The target is a Bet v I/major latex protein domain-containing protein from the Pentapetalae, a large group of flowering plants. The site of interest spans helices and neighboring loops, with a mix of charged and nonpolar side chains.

The target sequence, which may be one domain of the protein, is: MVHTVTQEYTSCIPAPRLFKAIVTESQDVIPKAMPEAFKCIEVVGDLKITKFPEGGEFKYMKHKTDCVDTTNLFCKSTLVEGDVLGDKLESVVHEVKYEPSGSGCVVKSTNHYHAKPGAVLNEEELKAGSVKAMGLYKAVEEYLLANPTVCA

The starting binder is an antibody Fv: VH: QVQLQQPGAELVRPGASVKLSCKASGYIFSVFVMNWFKQRPDQGLEWIGRIEILTDKVHYNQKFKDKAILTVDRSSSTAYMQLSSLTSEDSAVYYCTRQPQFMYDSYGLNYWGQGTSVTVSS VL: DVVMTQTPLSLPVSLGDQASISCRSSQTVLNSNGNTYLHWYLQKPGQSPKLLIYKNSNRFSGVPDRFSGSGSGTDFTLKISRVEAEDLGVYFCSQSLQDPWTFGGGTKLEIK

Predicted complex (target, then binder):
Amino acid sequence: MVHTVTQEYTSCIPAPRLFKAIVTESQDVIPKAMPEAFKCIEVVGDLKITKFPEGGEFKYMKHKTDCVDTTNLFCKSTLVEGDVLGDKLESVVHEVKYEPSGSGCVVKSTNHYHAKPGAVLNEEELKAGSVKAMGLYKAVEEYLLANPTVCA
Amino acid sequence: QVQLQQPGAELVRPGASVKLSCKASGYIFSVFVMNWFKQRPDQGLEWIGRIEILTDKVHYNQKFKDKAILTVDRSSSTAYMQLSSLTSEDSAVYYCTRQPQFMYDSYGLNYWGQGTSVTVSS
Amino acid sequence: DVVMTQTPLSLPVSLGDQASISCRSSQTVLNSNGNTYLHWYLQKPGQSPKLLIYKNSNRFSGVPDRFSGSGSGTDFTLKISRVEAEDLGVYFCSQSLQDPWTFGGGTKLEIK
Repeated sequence: MVHTVTQEYTSCIPAPRLFKAIVTESQDVIPKAMPEAFKCIEVVGDLKITKFPEGGEFKYMKHKTDCVDTTNLFCKSTLVEGDVLGDKLESVVHEVKYEPSGSGCVVKSTNHYHAKPGAVLNEEELKAGSVKAMGLYKAVEEYLLANPTVCA
Repeated sequence: QVQLQQPGAELVRPGASVKLSCKASGYIFSVFVMNWFKQRPDQGLEWIGRIEILTDKVHYNQKFKDKAILTVDRSSSTAYMQLSSLTSEDSAVYYCTRQPQFMYDSYGLNYWGQGTSVTVSS
Repeated sequence: DVVMTQTPLSLPVSLGDQASISCRSSQTVLNSNGNTYLHWYLQKPGQSPKLLIYKNSNRFSGVPDRFSGSGSGTDFTLKISRVEAEDLGVYFCSQSLQDPWTFGGGTKLEIK
């Protein structure tokens, strides 16, 4: 069973710069922007392995990079492993597009939640994931504003 | 470094209101949660509530829902707690403490303000 | 509300002694995710609480290894293997599994 959620995030950061920070240079940027949420991100082939700080709810997650289009500022990736999947999720497919808007951008996100057989996902659980994504975008935005040369 | 700055003391009259501040620095304010606690002399801590700064969603201890109002000013990275209809029972030290939000719950409450001593006297 | 009961209320010690503080919760503080949301804090006079142990047994950064937390179910223990002068103060256990978050009444660790 697949549940699809779409949402948008508006940023004052230009689309190419935000795309670099979150997609192509994520391992260098995200842990610095949110050190209490992310210990490190390691890239091994087409996998991104995110490790969380000790003592938190989760230990790690692995995303397979399915497609990175630096011309159209689009990324498709799949969360394939990690304790963040819990009992209910088999995988999550992320499709994210960065589009120019004024002097900044709009980030259009479509997430496909693949539930395990017999699992029931409720709207509040899916909304919690959306709020977490919004927090990530906000933190990276603030980091880039404070560090003008990063991903310039 | 993470800092939560609270004024040291407030002297207020019974029946008045007071607005306590907690100014944050050294981290990205908007992606955390701010908790507030009350501690009377020789007593334990009472949780008043928390505000999710990104969404303005507030969770109150039922005991305090008619006493406290939690707000934030993101532009100044400051959390506020307004206490109303003050009585001698409200004389206490009030702490703000940040909580990680999103992606993980972290290590308990690891950064606390120094506390504001509120004295309600006539 | 989850009631947190600490014993003893006062724990006089000599420097170098082992100290043991108990905390009992009125109901489980174990989450379905496998984490136990039971924490220990030290508060010195005139100071805010400082986190020592989070989630039952994990020492917070910079906390000496003479501090250890253990327990399960509803019964939890903080141990200090060799008490030093800087360890004196009031110790609190707390739970953060459910609202309202609650604290024990405190245990004062003091010199005999």

Every structure and outcome here is a prediction, and none rests on a binding measurement. Binder residues carry H: for the heavy chain or L: for the light chain, and target residues have no prefix. Numbering is sequential along each chain and follows no antibody scheme. Each trial is made from, and compared with, the best design so far, called the template.

What happens on mutating H:Arg98 to Tyr, at the base of CDR-H3? The starting design cannot be placed reliably on the target, so the arginine has no known partners. The mutation is predicted to impair binding, and the starting design remains the template. The variant cannot be placed either, so contacts offer no explanation.

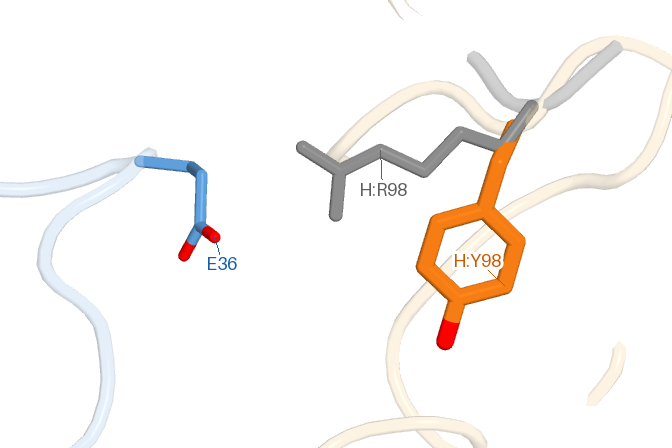
H:Arg98 to Tyr is shown near target Glu36, with the old side chain in gray, the new one in orange and the target in blue. Each close-up shows one of several predicted models, with close polar atoms joined by dashes; a bond that most other predictions lack is treated as absent in the text.

How does the design respond to L:Asn33 to Arg, in CDR-L1? This asparagine likewise has no contacts that can be assigned. The variant is predicted to bind far better and becomes the template. It has a defined pose in which L:Arg33 lies against Glu57 and Phe58, forms salt bridges with Glu57 and Asp83, and hydrogen-bonds to the Asp83 backbone. A long side chain ending in a broad, positive group probably anchors the loop by joining two acidic parts of the target.

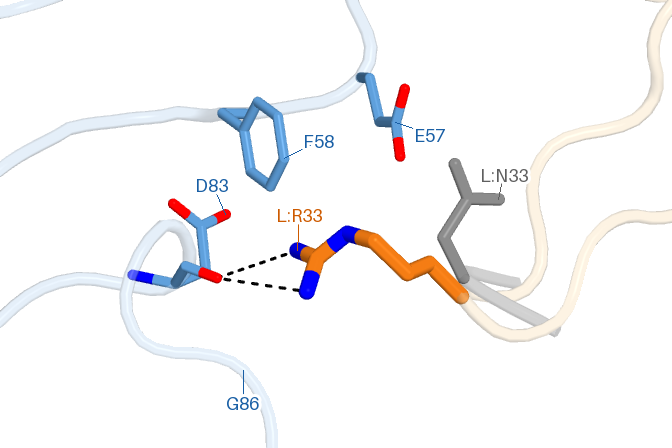
L:Asn33 to Arg is shown with target Glu57, Phe58, Asp83 and Gly86.

What does L:Arg33 to Lys do at the same position? The arginine engages Glu57, Phe58 and Asp83. Lysine is expected to reduce affinity, so arginine stays. The lysine keeps a salt bridge with Glu57 but loses the other partners. Positive charge alone seems insufficient: arginine's flat guanidinium group can donate hydrogen bonds in several directions while also offering a surface for packing.

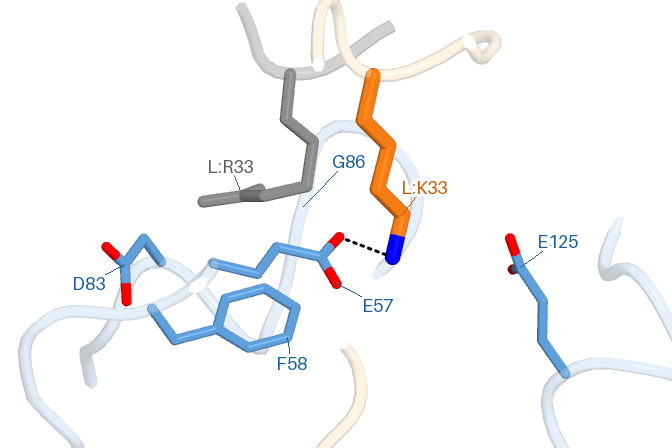
L:Arg33 to Lys appears among target Glu57, Phe58, Asp83, Gly86 and Glu125.

How does H:Phe32 to His, in CDR-H1, affect the design? The phenylalanine rests against Glu36. The mutation is predicted to improve binding and is carried forward. Histidine only grazes Glu36, but H:Asn110 gains a hydrogen bond to that glutamate and H:Tyr104 meets Phe38, while H:Phe102 leaves Ala37 and Lys132. The benefit may be indirect, with a smaller, more polar ring letting CDR-H3 settle around the acidic side chain.

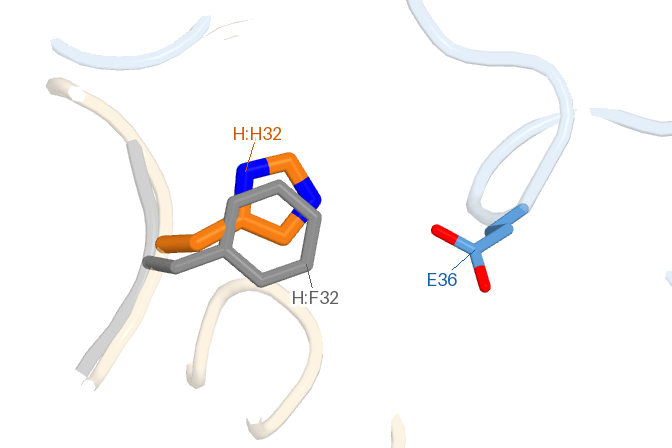
H:Phe32 to His is shown beside target Glu36.

What follows from combining H:Leu54 to Ile, in CDR-H2, with L:Tyr37 to Arg, in CDR-L1? The leucine contacts Met134 and Lys138, and the tyrosine hydrogen-bonds to Glu57. The pair is far inferior by the score and is dropped. H:Ile54 keeps only Met134, L:Arg37 forms a salt bridge with Glu57, and the binder shifts on the target. Some new contacts appear, but H:Met103, H:Tyr104 and H:Asp105 lose their packing with Lys132, Phe38 and Glu57, respectively. The rearrangement may cost more than the salt bridge brings, though neither mutation can be blamed alone.

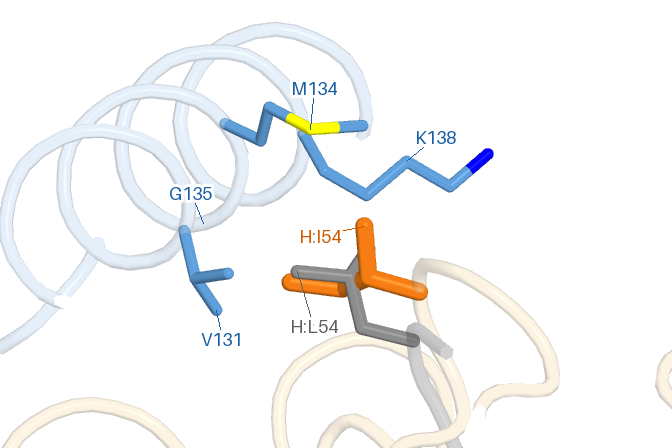
H:Leu54 to Ile is shown with target Val131, Met134, Gly135 and Lys138.

What is the effect of H:Asp105 to Arg, in CDR-H3, together with L:Arg33 to His? The aspartate touches Gly56 and Glu57 and hydrogen-bonds to the Glu57 backbone, despite their like charges. L:Arg33 holds Glu57, Phe58 and Asp83. This variant is predicted to bind worse, and the template stands. Neither new residue makes a lasting contact, and the bond from H:Asn110 to Glu36 is among the losses elsewhere. Histidine is probably too short and too weakly charged to link the two acids, but its share of the decline cannot be separated.

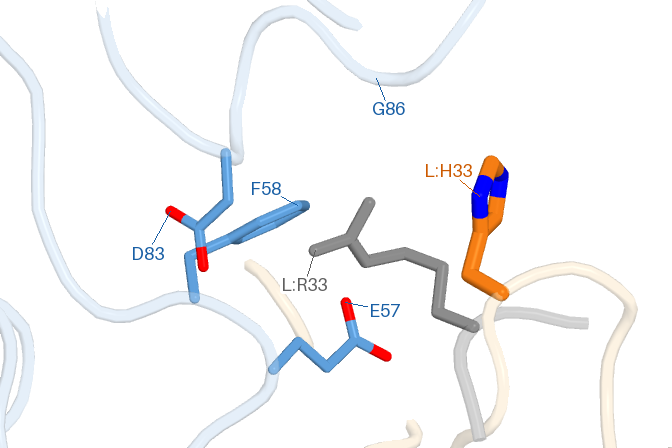
L:Arg33 to His is shown near target Glu57, Phe58, Asp83 and Gly86.

How does H:Asp105 to Met fare as a single mutation? The aspartate again offers a backbone hydrogen bond, at the price of a negative charge close to Glu57. The change is predicted to impair binding and is not kept. Methionine finds no stable partner and H:Asn110 loses its bond to Glu36, although H:Phe102 gains packing with Met34, Gly135 and Leu136. Both replacements tried here lose touch with the target, suggesting that aspartate's hydrogen bond and fit outweigh the repulsion.

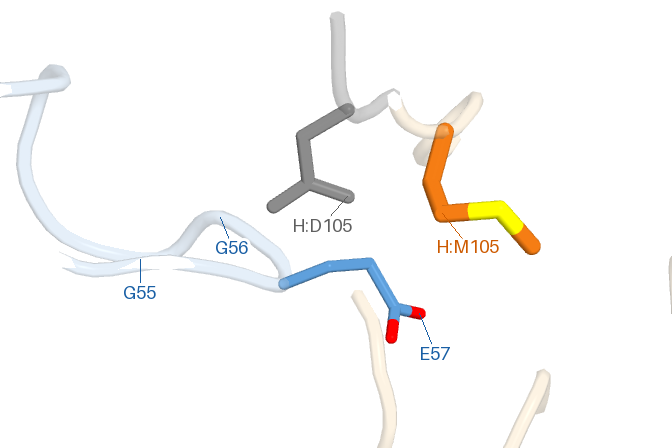
H:Asp105 to Met appears beside target Gly55, Gly56 and Glu57.

What comes of H:Ile28 to Val, in CDR-H1, paired with H:Tyr104 to Val, in CDR-H3? The isoleucine lies against Ala139 and Glu142, and the tyrosine against Ala37, Phe38 and Phe52. Together the mutations are expected to reduce affinity sharply, so the template is unchanged. H:Val28 retains both partners, whereas H:Val104 reaches only Ala37. H:Phe102 gains contacts, but H:Asn110 lets go of Glu36. Lost aromatic packing is the likeliest cause, although this trial does not isolate it.

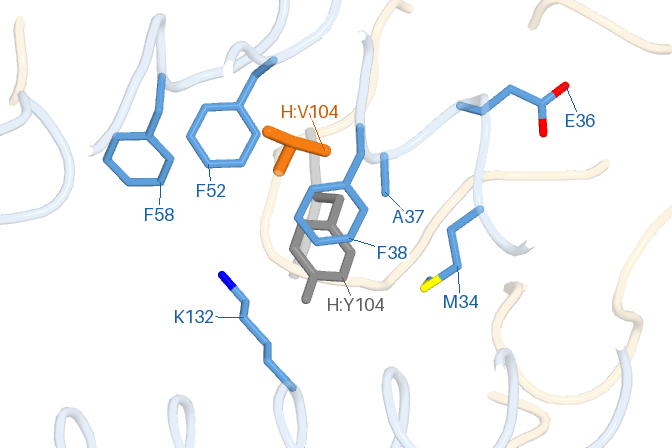
H:Tyr104 to Val is shown with target residues including Ala37, Phe38, Phe52 and Phe58.

What about H:Tyr104 to Phe? The tyrosine, which touches Ala37, Phe38 and Phe52, gives up only its hydroxyl. Predicted binding is about the same, and the template keeps tyrosine. The new ring contacts Phe58 and Lys132 instead, while H:Phe102 picks up Met34 and Gly135. The hydroxyl appears dispensable, and this largely nonpolar patch seems to accept a ring in more than one position.

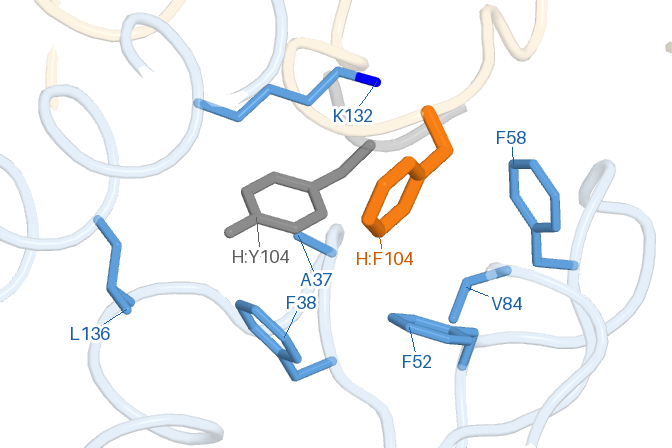
H:Tyr104 to Phe is shown with target residues including Ala37, Phe38, Phe52, Phe58 and Lys132.

How does H:Ser30 to Asp, in CDR-H1, compare with the template? The serine touches Lys138 and hydrogen-bonds to Glu142. The two designs are roughly level by the score, so serine stays. Aspartate adds a salt bridge with Lys138 but lacks the bond to Glu142, while H:Val31 loses contact with Ala139 and H:Leu54 with Lys138. The gain and the losses plausibly cancel.

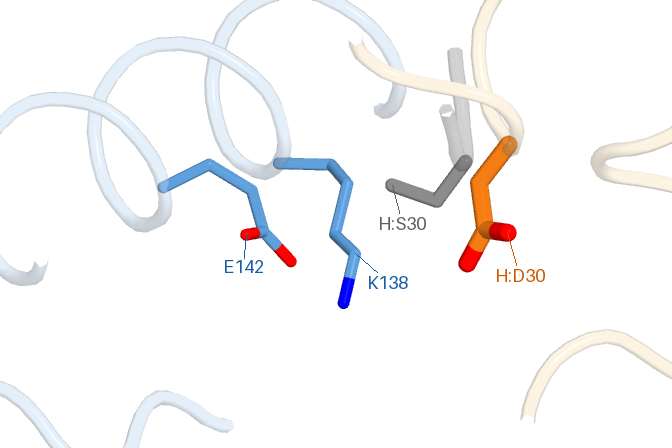
H:Ser30 to Asp appears with target Lys138 and Glu142.

What results from H:Ile28 to Thr along with the CDR-H3 mutation H:Tyr107 to Arg? The isoleucine contacts Ala139 and Glu142, and the tyrosine lies over Gly56. The variant is predicted to bind worse and is set aside. Threonine keeps only Glu142, and arginine sits against Gly55 without forming a salt bridge. H:Tyr104 also loses its packing with Phe38, as does H:Asp105 with Glu57. Thinner packing may explain the result, and either mutation could be responsible.

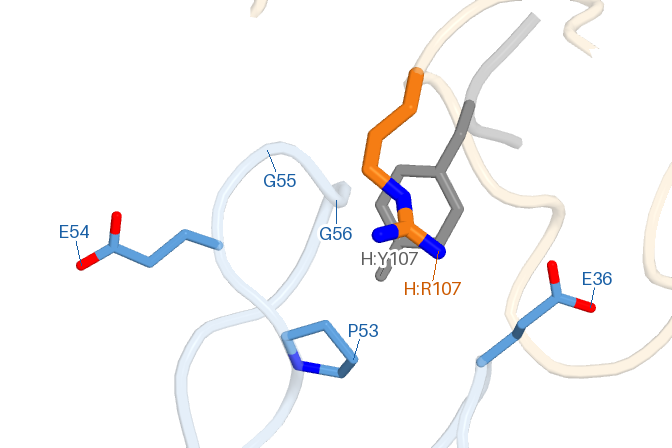
H:Tyr107 to Arg is shown with target Glu36, Pro53, Glu54, Gly55 and Gly56.

What happens when L:Arg33 to Asn is joined by L:Asn58 to Glu, in CDR-L2? The arginine engages Glu57, Phe58 and Asp83, while L:Asn58 just brushes Gly55. The pair is predicted to impair binding greatly and is discarded. No reliable pose remains from which to read contacts. Removing the arginine anchor is a plausible cause, since the starting design also has asparagine here and cannot be placed, but an added negative charge near an acidic loop may contribute.

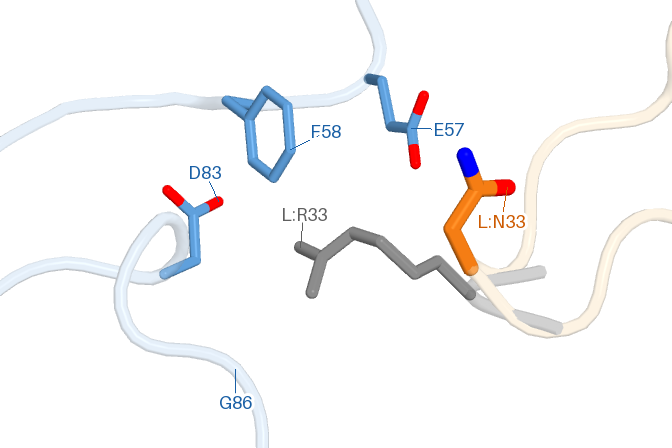
L:Arg33 to Asn is overlaid on the template's pose, with target Glu57, Phe58, Asp83 and Gly86.

What does H:Val31 to Arg do in CDR-H1? The valine sits against a target helix at Gly135, Lys138 and Ala139. The mutation is expected to reduce affinity by a wide margin, and valine is retained. The variant has no dependable placement on the target. Glycine and alanine allow a close approach to the helix, so there is probably little room for arginine, whose charge may also be repelled by Lys138.

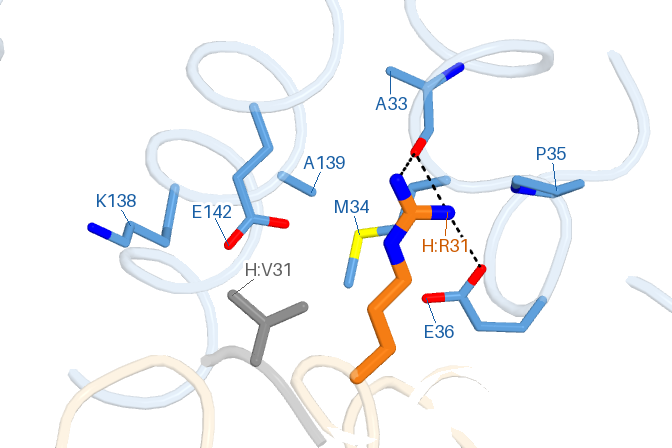
H:Val31 to Arg is shown with target residues including Met34, Glu36, Lys138, Ala139 and Glu142.

How does the design take H:Pro100 to Gly, in CDR-H3? The proline makes only glancing contact with Glu36. The variant is predicted to bind about as well as the template, which stays as it is. Glycine has no persistent target contact, and neither the proline's light touch nor its rigidity seems to matter much.

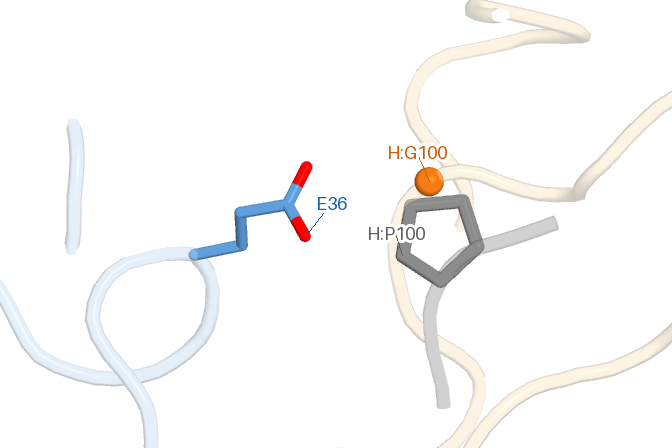
H:Pro100 to Gly appears near target Glu36.

What is the outcome of H:Gln101 to Asp with H:Tyr104 to Phe, both in CDR-H3? The glutamine has no regular partner on the target, and the tyrosine touches Ala37, Phe38 and Phe52. The combination is expected to enhance affinity and becomes the template. H:Asp101 only skims Ala37, H:Phe104 nestles against Phe52 and Phe58, and L:Asn35 gains a hydrogen bond to Glu57. Since H:Tyr104 to Phe alone is neutral on the same template, the aspartate appears to make the difference, at least alongside phenylalanine. Its own contact does not explain why, though it may influence the loop's shape.

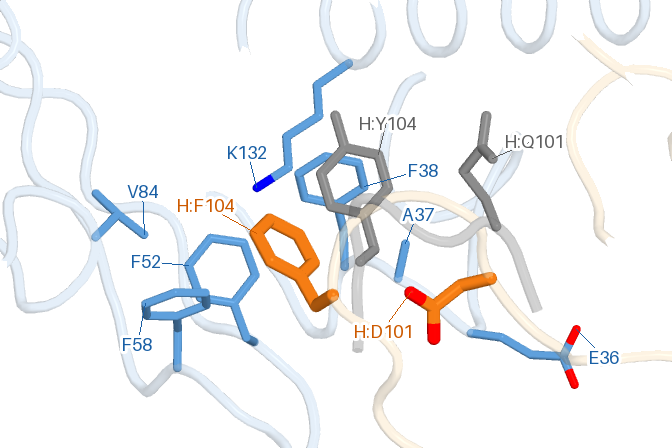
H:Gln101 to Asp and H:Tyr104 to Phe are shown with target residues including Glu36, Ala37, Phe38, Phe52 and Phe58.

The best design overall carries L:Asn33 to Arg, H:Phe32 to His, H:Gln101 to Asp and H:Tyr104 to Phe. It is predicted to bind far better than the start, with moderate confidence in the modelled interface.

Its sequence is: VH: QVQLQQPGAELVRPGASVKLSCKASGYIFSVHVMNWFKQRPDQGLEWIGRIEILTDKVHYNQKFKDKAILTVDRSSSTAYMQLSSLTSEDSAVYYCTRQPDFMFDSYGLNYWGQGTSVTVSS VL: DVVMTQTPLSLPVSLGDQASISCRSSQTVLNSRGNTYLHWYLQKPGQSPKLLIYKNSNRFSGVPDRFSGSGSGTDFTLKISRVEAEDLGVYFCSQSLQDPWTFGGGTKLEIK

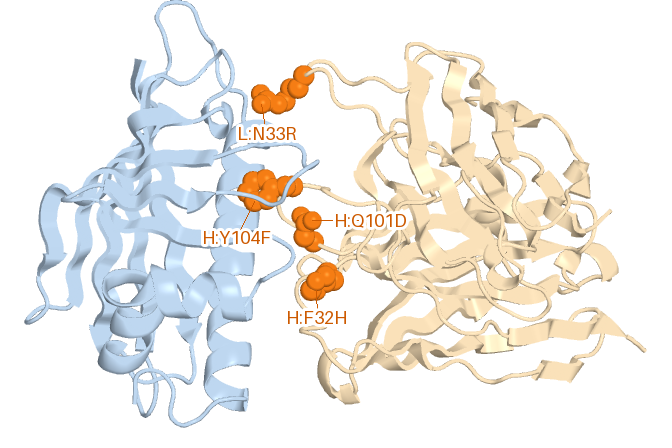
The final complex is shown with the target in pale blue, the binder in pale orange and the side chains that differ from the start as orange spheres.

Against this target, the predictions most clearly favor L:Arg33, which links Glu57 and Asp83 while resting on Phe58. Neutral hydrogen-bond donors, L:Asn31, L:Asn35 and L:Tyr37, also engage Glu57. Another acidic point, Glu36, takes a salt bridge from H:Arg98 and a hydrogen bond from H:Asn110, and histidine is preferred to phenylalanine nearby at H:32.

The nonpolar surface is served by large hydrophobic side chains in CDR-H3: H:Phe102 against Met34 and Gly135, H:Met103 against Met34, Phe38 and Lys132, and an aromatic ring at H:104, best as phenylalanine paired with H:Asp101. Along the helix from Met134 to Glu142, the models favor the aliphatic H:Ile28 and H:Leu54 and the compact H:Val31.

The predictions argue against replacing L:Arg33 or H:Arg98, placing a long positive side chain at H:31, or removing H:Asp105 merely to relieve repulsion. Shrinking the ring at H:104 is probably costly too. An extra salt bridge brings no predicted gain in the trials where existing packing is lost along with it.